# Reading a nanobody interface on a bacterial cupin

How does a binder cover a tryptophan and a proline while also satisfying the charged side chains around them? This site on a bacterial cupin type-2 domain-containing protein poses that problem, because burying nonpolar surface pays, while burying an unpaired charge costs. All structures and binding outcomes here come from computation, and none has been measured.

Target: MKNVFTDIPDNLKDEQVQTLLQTDDFHVERIVSHGHCSPEGFWYDQEENEWVIVLKGSAGLRFGDQDGIFVLNPGDYLHIDRHRKHRVEWTDPGQNTIWLAVHYKDP

Starting nanobody: EVQLVESGGGLVQPGGSLTLSCAASGFTFSIYFFAWYRQAPGKKRELVAFINIDGNTLYMDSVKGRFTISRDNAKNSVYLQMNSLRAEDTAVYYCAAIRTNEPFQSWGQGTLVTVSS

Computed backbone of the complex, before any changes:
């Protein structure tokens, strides 16, 4: 039995990404941020669909096709269609932000 | 509702300094995160600096060591101290308020900073 809130290194220099489950059709990953955000000018453009939830902390997510920044707090989730450009604007620099992401192919 | 008024922008020479201020009203200041964004002509608005409730900060790489964000909960104000200014810092600067139970950030009207010799 494992727990998504444990086994987190102190002093994260980089965002930690850990695969929790991998199949041919989808994979599940835990992401831990602590003030990490997308580099200047960087936008994700992913081949797979993504469902993502924030379990702890807080983050701001920006989509290339909108002007607003979505604030995600614990329990907030989003579905990001494949190829929808997005970036992480900020994550709370005062605590860990723990994300759970499911990446999957079109059905 | 959330109201944010930026001030302190102006014309400054390269290497100079400016302090931007953001006066906030219409909400409980101490439970909000704040940020400064900037928008140069022809570019998208970008995050410059961020401060959480406890004073922990985040900066874009190009301003680290030159800019300092701060907050004064007693004065309901957020500040951006800008030192060693460069031409590429020329932009309209916006104050943003972020509440963890709201889906979107709120913006001020902006203040223009021009860095020119």
């Amino acid at each position: 039995m494992k727990n998504v809130f444990t086994d987190i290194p102190d002093n994260l220099k980089d965002e930690q990404v850990q695969t929790l489950l991998q199949t041919d059709d989808f994979h599940v990953e835990r992401i831990v941020s602590h003030g990490h955000c997308s580099p200047e000018g960087f936008w994700y453009d992913q081949e797979e669909n993504e469902w993502v939830i924030v379990l702890k902390g807080s983050a701001g997510l920006r989509f290339g096709d909108q002007d607003g920044i979505f604030v995600l707090n614990p329990g907030d989730y989003l579905h990001i269609d494949r190829h929808r450009k997005h970036r992480v604007e900020w994550t709370d620099p005062g605590q860990n932000t723990i994300w759970l992401a499911v990446h999957y192919k079109d059905p | 509702e959330v109201q944010l008024v930026e001030s302190g922008g102006g014309l400054v020479q390269p290497g100079g300094s400016l302090t931007l201020s953001c006066a906030a009203s219409g909400f409980t200041f101490s439970i909000y995160f704040f940020a400064w964004y900037r928008q140069a002509p022809g570019k998208k608005r970008e995050l410059v600096a961020f401060i959480n409730i406890d004073g922990n900060t985040l900066y874009m790489d190009s301003v680290k060591g030159r800019f300092t964000i701060s907050r004064d909960n007693a004065k309901n104000s957020v500040y951006l101290q800008m030192n060693s200014l460069r031409a590429e810092d020329t932009a309209v600067y916006y104050c943003a308020a972020i509440r963890t139970n709201e889906p979107f950030q709120s913006w001020g009207q902006g203040t223009l900073v021009t860095v020119s010799s």

Numbering runs sequentially along each chain rather than by an antibody scheme. Substitutions are always in the binder, and are made on the working design, the best so far.

## The binding loops, from target Trp90 to Arg62

Problem: What comes of changing leucine 58 to serine in CDR2 and proline 103 to glutamine in CDR3?

Solution: The design ranks far worse and is dropped. Leu58 originally rests against target Cys37 and Trp90, while Pro103 hydrogen-bonds with target Val71, backbone to backbone. No reliable complex emerges afterward, so lost nonpolar packing is only a plausible cause.

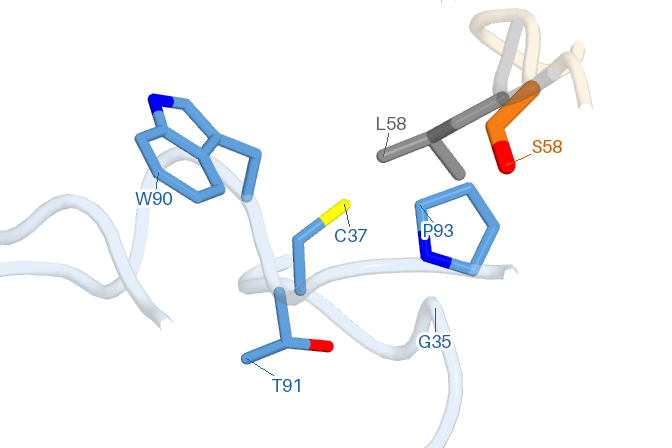
Leucine 58 (gray) to serine (orange), overlaid on the earlier pose, with target Cys37, Trp90 and Pro93 (blue). Each close-up shows one of several predicted models, with close polar atoms joined by dashes; the discussion ignores those that don't recur across predictions.

Problem: What about phenylalanine 33 to leucine in CDR1, with glutamate 102 to valine and phenylalanine 104 to tyrosine in CDR3?

Solution: The predicted effect is strongly negative. Phe33 lies against target Trp90 and Asp92, whereas the smaller leucine holds neither. Tyr104 gives up packing on target Phe70, and position 102 stays peripheral.

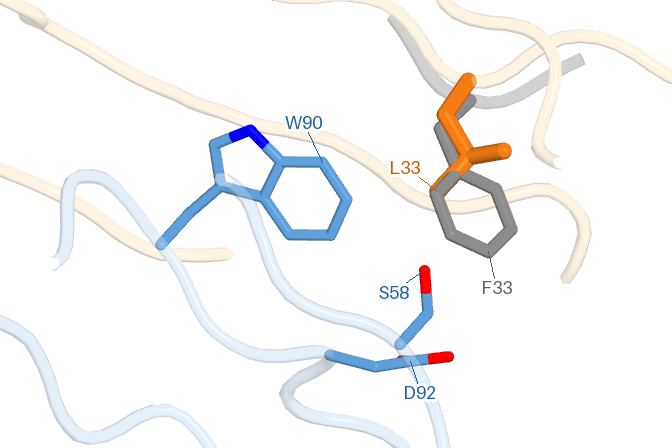
Phenylalanine 33 to leucine, with target Trp90 and Asp92.

Problem: How do phenylalanine 34 to methionine in CDR1 and proline 103 to lysine fare?

Solution: This design ranks better and becomes the working design. Lys103 keeps the backbone bond to target Val71 and adds a salt bridge to target Asp76. Position 34 has no lasting contact either way, so the charge pair is the likelier explanation, though it is not isolated.

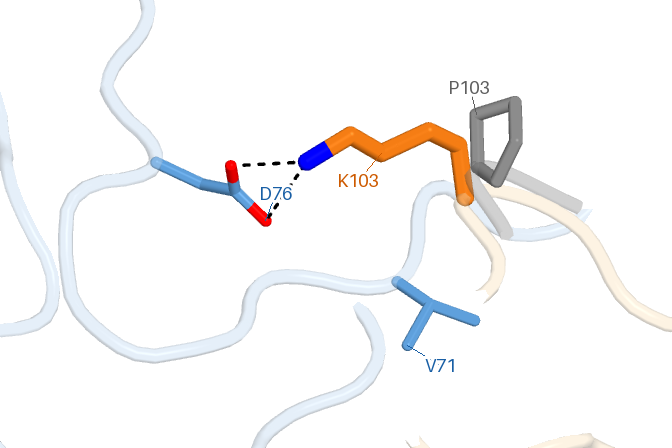
Proline 103 to lysine, with target Val71 and Asp76.

Problem: What follows from tyrosine 32 to asparagine in CDR1, with phenylalanine 104 to leucine and glutamine 105 to glutamate in CDR3?

Solution: The set is computed to be favorable, and all three carry forward. Glu105 trades a hydrogen bond to target Trp90 for a salt bridge to target Arg62, which now bonds to binder Tyr37 instead of the binder's Arg45 backbone. That pairing may outweigh Leu104 releasing target Phe70. Position 32 stays out of contact.

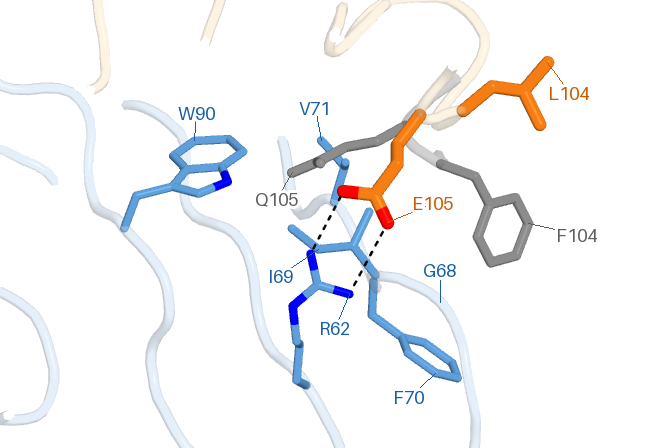
Glutamine 105 to glutamate and phenylalanine 104 to leucine, with target Arg62, Ile69 and Phe70.

## The surface around target Trp90 and Pro93

Problem: Within CDR2, what do phenylalanine 50 to tyrosine and asparagine 56 to tyrosine do?

Solution: By the model, binding becomes far less likely, so the working design stands. Phe50 covers target Trp90 and Pro93, and Asn56 meets target Pro93 and Gly94. Larger replacements may crowd this patch, but the variant cannot be placed reliably.

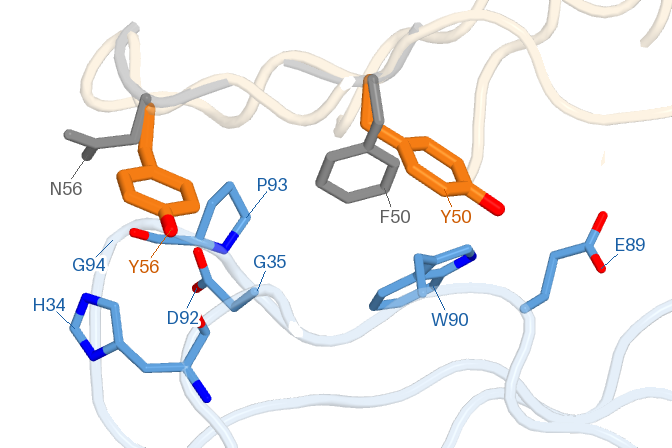
Phenylalanine 50 and asparagine 56 to tyrosines, overlaid on the earlier pose, with target Trp90 and Pro93.

Problem: Suppose we change phenylalanine 33 to glutamate, leucine 58 to methionine and lysine 103 to serine?

Solution: A much weaker binder is expected, with no dependable geometry. Serine cannot preserve the salt bridge to target Asp76, and glutamate would put negative charge near target Asp92.

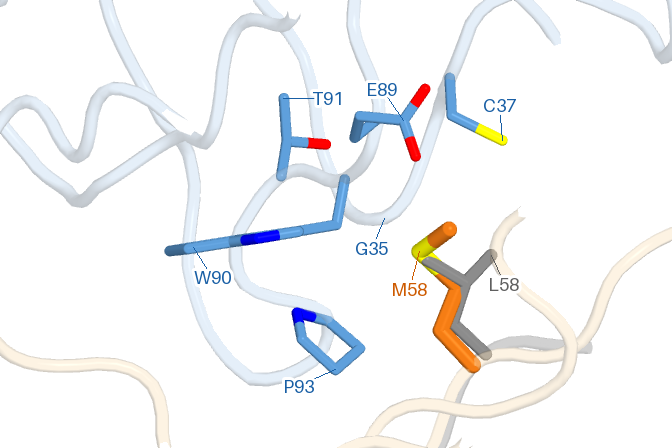
Leucine 58 to methionine, with target Cys37, Trp90 and Pro93.

Problem: And phenylalanine 33 to isoleucine, phenylalanine 50 to proline and leucine 58 to arginine?

Solution: Together they rank far worse. All three positions lose target Trp90, although Arg58 finds a hydrogen bond to the backbone of target Gly35. Binder framework residues Asp61 and Ser62 also lose backbone bonds to target Glu40. The new polar contact seems poor compensation for uncovering the tryptophan.

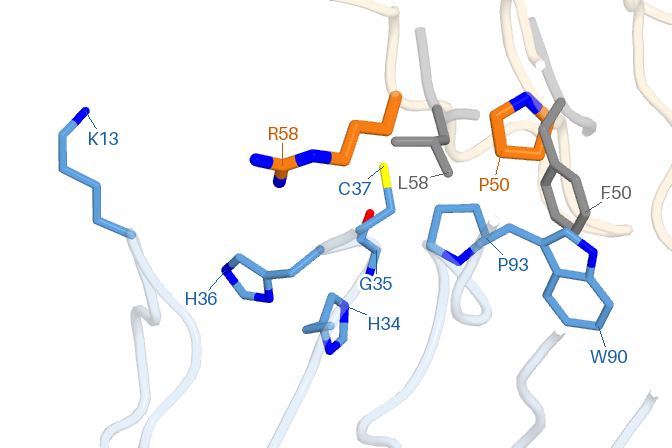
Leucine 58 to arginine and phenylalanine 50 to proline, with target Gly35 and Trp90.

## The flanks at target Asp92, Asp76 and Arg62

Problem: What is the effect of phenylalanine 33 to lysine with lysine 103 to arginine?

Solution: It is computed to be highly unfavorable. Lys33 still touches target Trp90 and gains a salt bridge to target Asp92, but Arg103 loses the one to target Asp76, and the binder shifts. Keeping a charge does not guarantee keeping its partner.

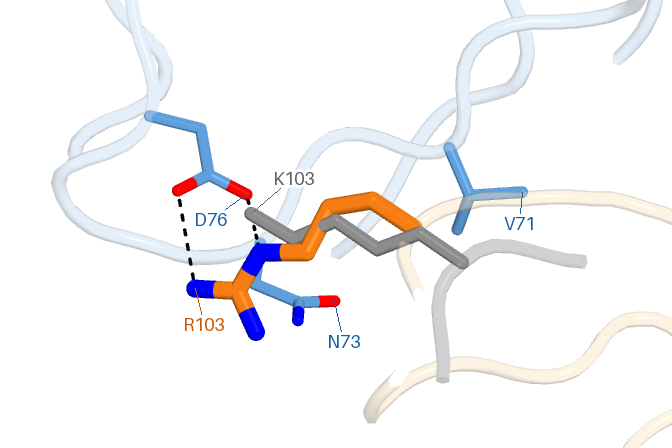
Lysine 103 to arginine, with target Val71 and Asp76.

Problem: Where do leucine 58 to arginine and, in CDR3, arginine 99 to serine and glutamate 105 to leucine lead?

Solution: The design ranks far worse, and its placement is uncertain. Arg99 has no regular target partner to lose, but leucine cannot pair with target Arg62, and Arg58 would bring charge to a nonpolar patch.

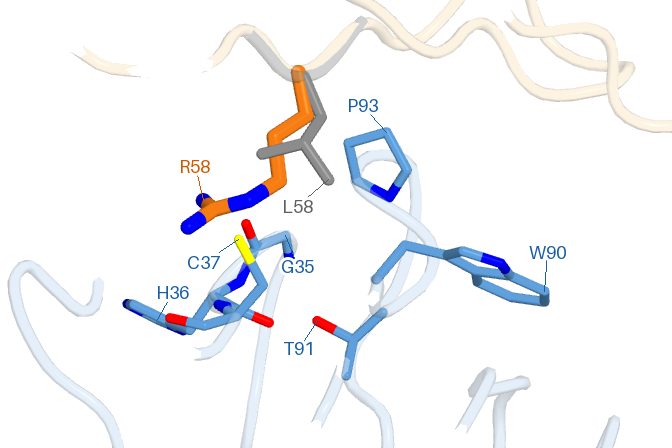
Leucine 58 to arginine, overlaid on the earlier pose, with target Cys37 and Trp90.

Problem: How about lysine 103 to asparagine and glutamate 105 to tryptophan?

Solution: Expected binding is much weaker. Asn103 still contacts target Val71 and Trp105 target Ile69, yet both salt bridges disappear. Packing alone apparently cannot replace them.

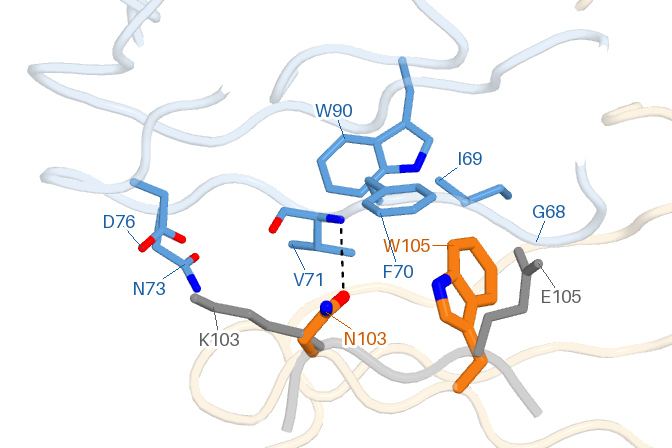
Glutamate 105 to tryptophan and lysine 103 to asparagine, with target Ile69, Val71 and Asp76.

Problem: What happens with asparagine 56 to histidine, leucine 58 to aspartate and lysine 103 to glutamate?

Solution: The predicted effect is sharply negative. Without a trustworthy structure, we can only infer that Glu103 repels target Asp76 and that Asp58 is costly to bury beside target Trp90.

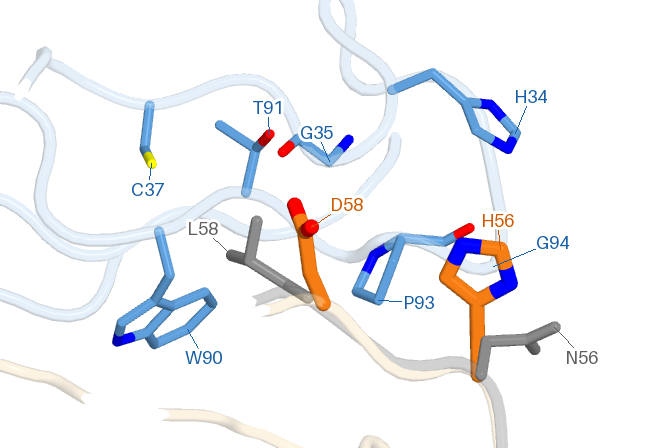
Leucine 58 to aspartate and asparagine 56 to histidine, overlaid on the earlier pose, with target Trp90 and Pro93.

## CDR2 and the target's Pro93 loop

Problem: How does the site take asparagine 52 to histidine in CDR2 and isoleucine 98 to methionine in CDR3?

Solution: The model finds this design far less likely to bind. Asn52 hydrogen-bonds to target Asp92, and Ile98 leans on target Trp90. Either fit may depend on shape, but no convincing complex remains to tell us.

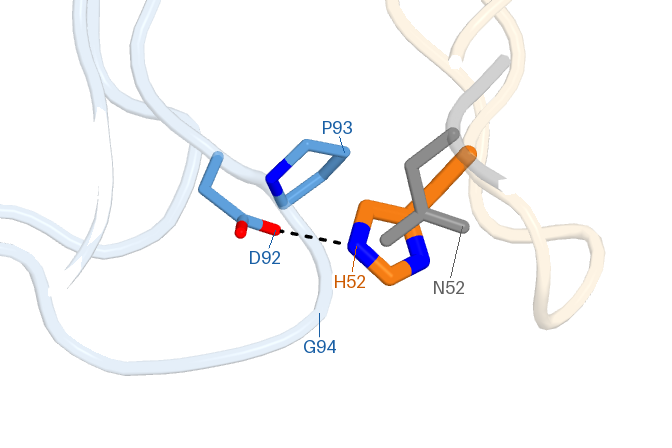
Asparagine 52 to histidine, with target Asp92 and Pro93.

Problem: What of aspartate 54 to glutamate and leucine 58 to isoleucine, both in CDR2?

Solution: The pair ranks worse and is not kept. Ile58 retains target Trp90 and Pro93 but exchanges target Cys37 for Gly35, while Glu54 merely grazes target Gly94. Branching may matter, though the contacts do not clearly explain the decline.

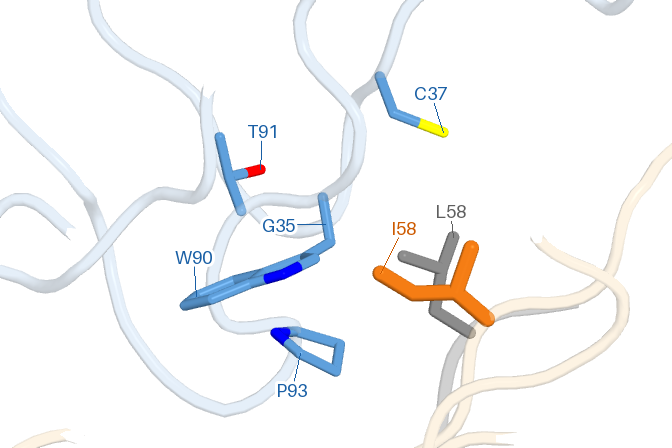
Leucine 58 to isoleucine, with target Gly35, Cys37 and Trp90.

Problem: What if we change leucine 58 to glutamine and lysine 103 to isoleucine?

Solution: The result is computed to be very unfavorable, with no settled binding mode. Isoleucine offers target Asp76 no charge, and a polar amide probably suits target Trp90 and Pro93 less than leucine does.

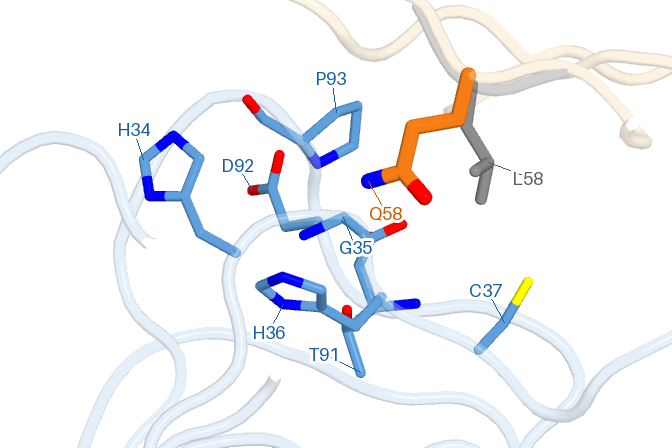
Leucine 58 to glutamine, overlaid on the earlier pose, with target Cys37 and Pro93.

Problem: How do asparagine 52 to tyrosine and threonine 57 to isoleucine, both in CDR2, rank?

Solution: They rank far worse, leaving the pose unresolved. Thr57 only brushes target Pro93, so suspicion falls on the bulky ring replacing the amide that bonds to target Asp92.

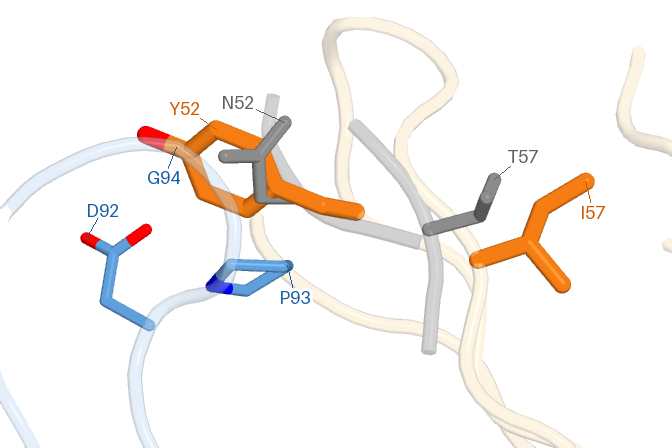
Asparagine 52 to tyrosine and threonine 57 to isoleucine, with target Asp92 and Pro93.

Problem: What comes of phenylalanine 50 to leucine and asparagine 56 to alanine?

Solution: A stronger binder is expected, and both substitutions enter the working design. Leu50 still covers target Trp90 and Pro93, Ala56 keeps target Pro93 while releasing Gly94, and binder Phe33 regains target Asp92. Smaller nonpolar side chains may let the surfaces settle together.

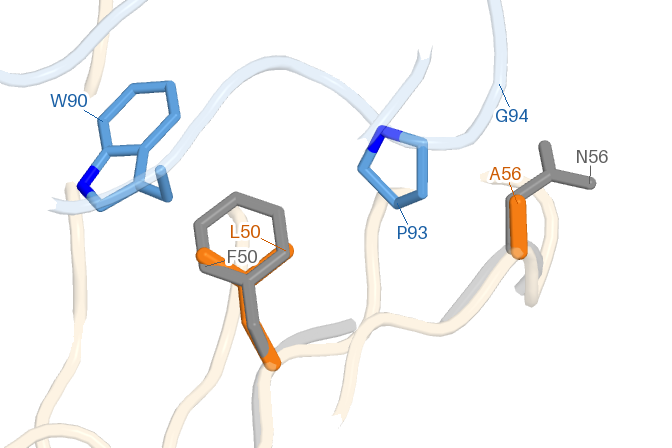
Phenylalanine 50 to leucine and asparagine 56 to alanine, with target Trp90 and Pro93.

## CDR1 beside target Trp90 and Asp92

Problem: What about phenylalanine 33 to proline with, in CDR2, leucine 50 to phenylalanine and isoleucine 53 to threonine?

Solution: The predicted effect is large and negative. Pro33 abandons target Trp90 and Asp92, while Phe50 keeps leucine's partners and position 53 stays out of contact. Losing the ring at 33 is a plausible main cause.

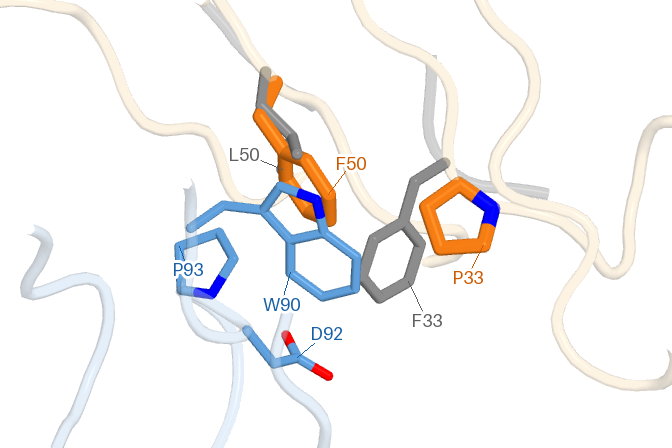
Leucine 50 to phenylalanine and phenylalanine 33 to proline, with target Trp90, Asp92 and Pro93.

Problem: How do phenylalanine 33 to arginine and glutamate 105 to aspartate fare?

Solution: This design is much less likely to bind, by the model. Arg33 lies on target Trp90 and pairs with target Asp92, but Asp105, one carbon shorter than glutamate, loses target Arg62 and Ile69. Binder Thr100 also leaves target Val71 and Asn73. Reach seems to matter alongside charge.

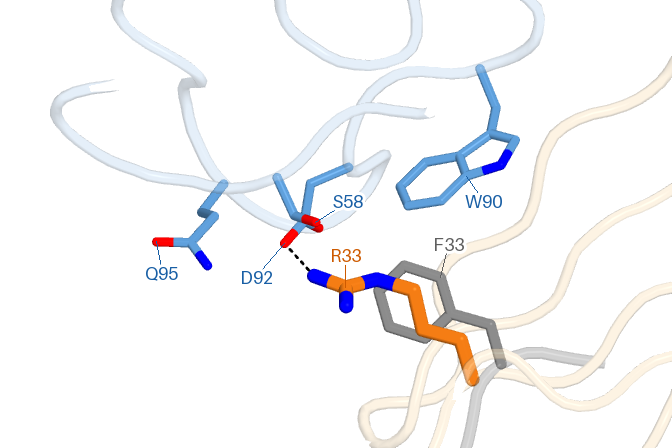
Phenylalanine 33 to arginine, with target Trp90 and Asp92.

Problem: What follows from phenylalanine 33 to leucine, leucine 50 to asparagine and leucine 58 to aspartate?

Solution: The design ranks far worse and yields no credible complex. All three original side chains touch target Trp90, so shrinking one and making two polar probably dismantles its nonpolar cover.

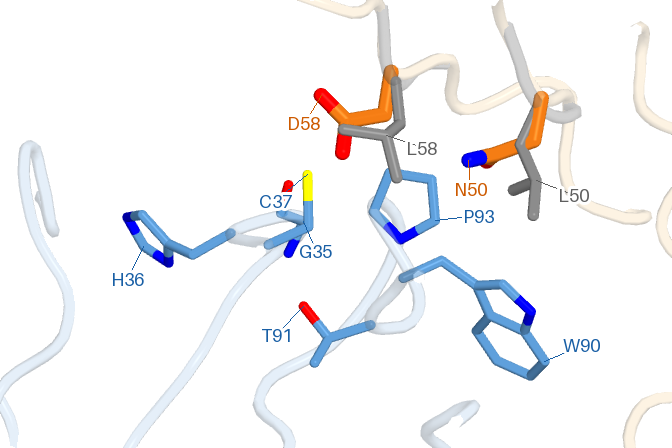
Leucine 58 to aspartate and leucine 50 to asparagine, overlaid on the earlier pose, with target Trp90 and Pro93.

## The whole interface

The best design carries Asn32, Met34, Leu50, Ala56, Lys103, Leu104 and Glu105. It ranks far better than the start, and its interface is predicted with confidence.

Final nanobody: EVQLVESGGGLVQPGGSLTLSCAASGFTFSINFMAWYRQAPGKKRELVALINIDGATLYMDSVKGRFTISRDNAKNSVYLQMNSLRAEDTAVYYCAAIRTNEKLESWGQGTLVTVSS

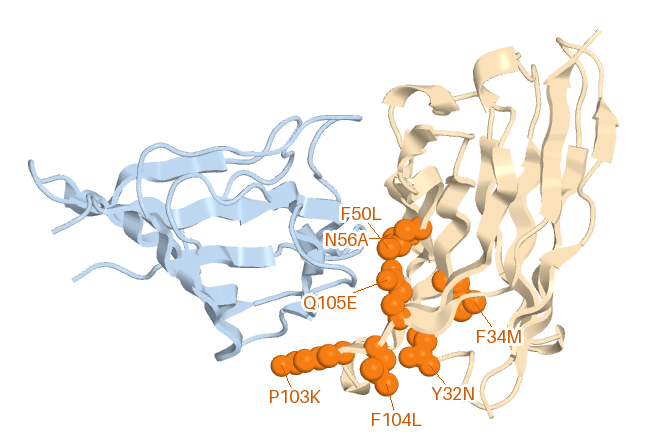
The final complex, with the target pale blue, the binder pale orange and substituted side chains as orange spheres.

The predictions favor nonpolar cover for target Trp90 and Pro93: phenylalanine at binder position 33, leucines at 50 and 58, isoleucine at 98 and a small residue at 56. Around this core they favor polar partners of suitable length, with binder Asn52 meeting target Asp92, Lys103 meeting target Asp76, and Glu105 and Tyr37 meeting target Arg62. The binder's framework also holds target Glu40, though no substitution tests those contacts.

Because the substitutions come in groups, each individual preference is an inference. On that footing, the predictions favor keeping the ring at 33 and avoiding polar residues at 50 and 58, bulky rings at 52 and 56, and changes of charge or reach at 103 and 105, even when a new salt bridge appears elsewhere.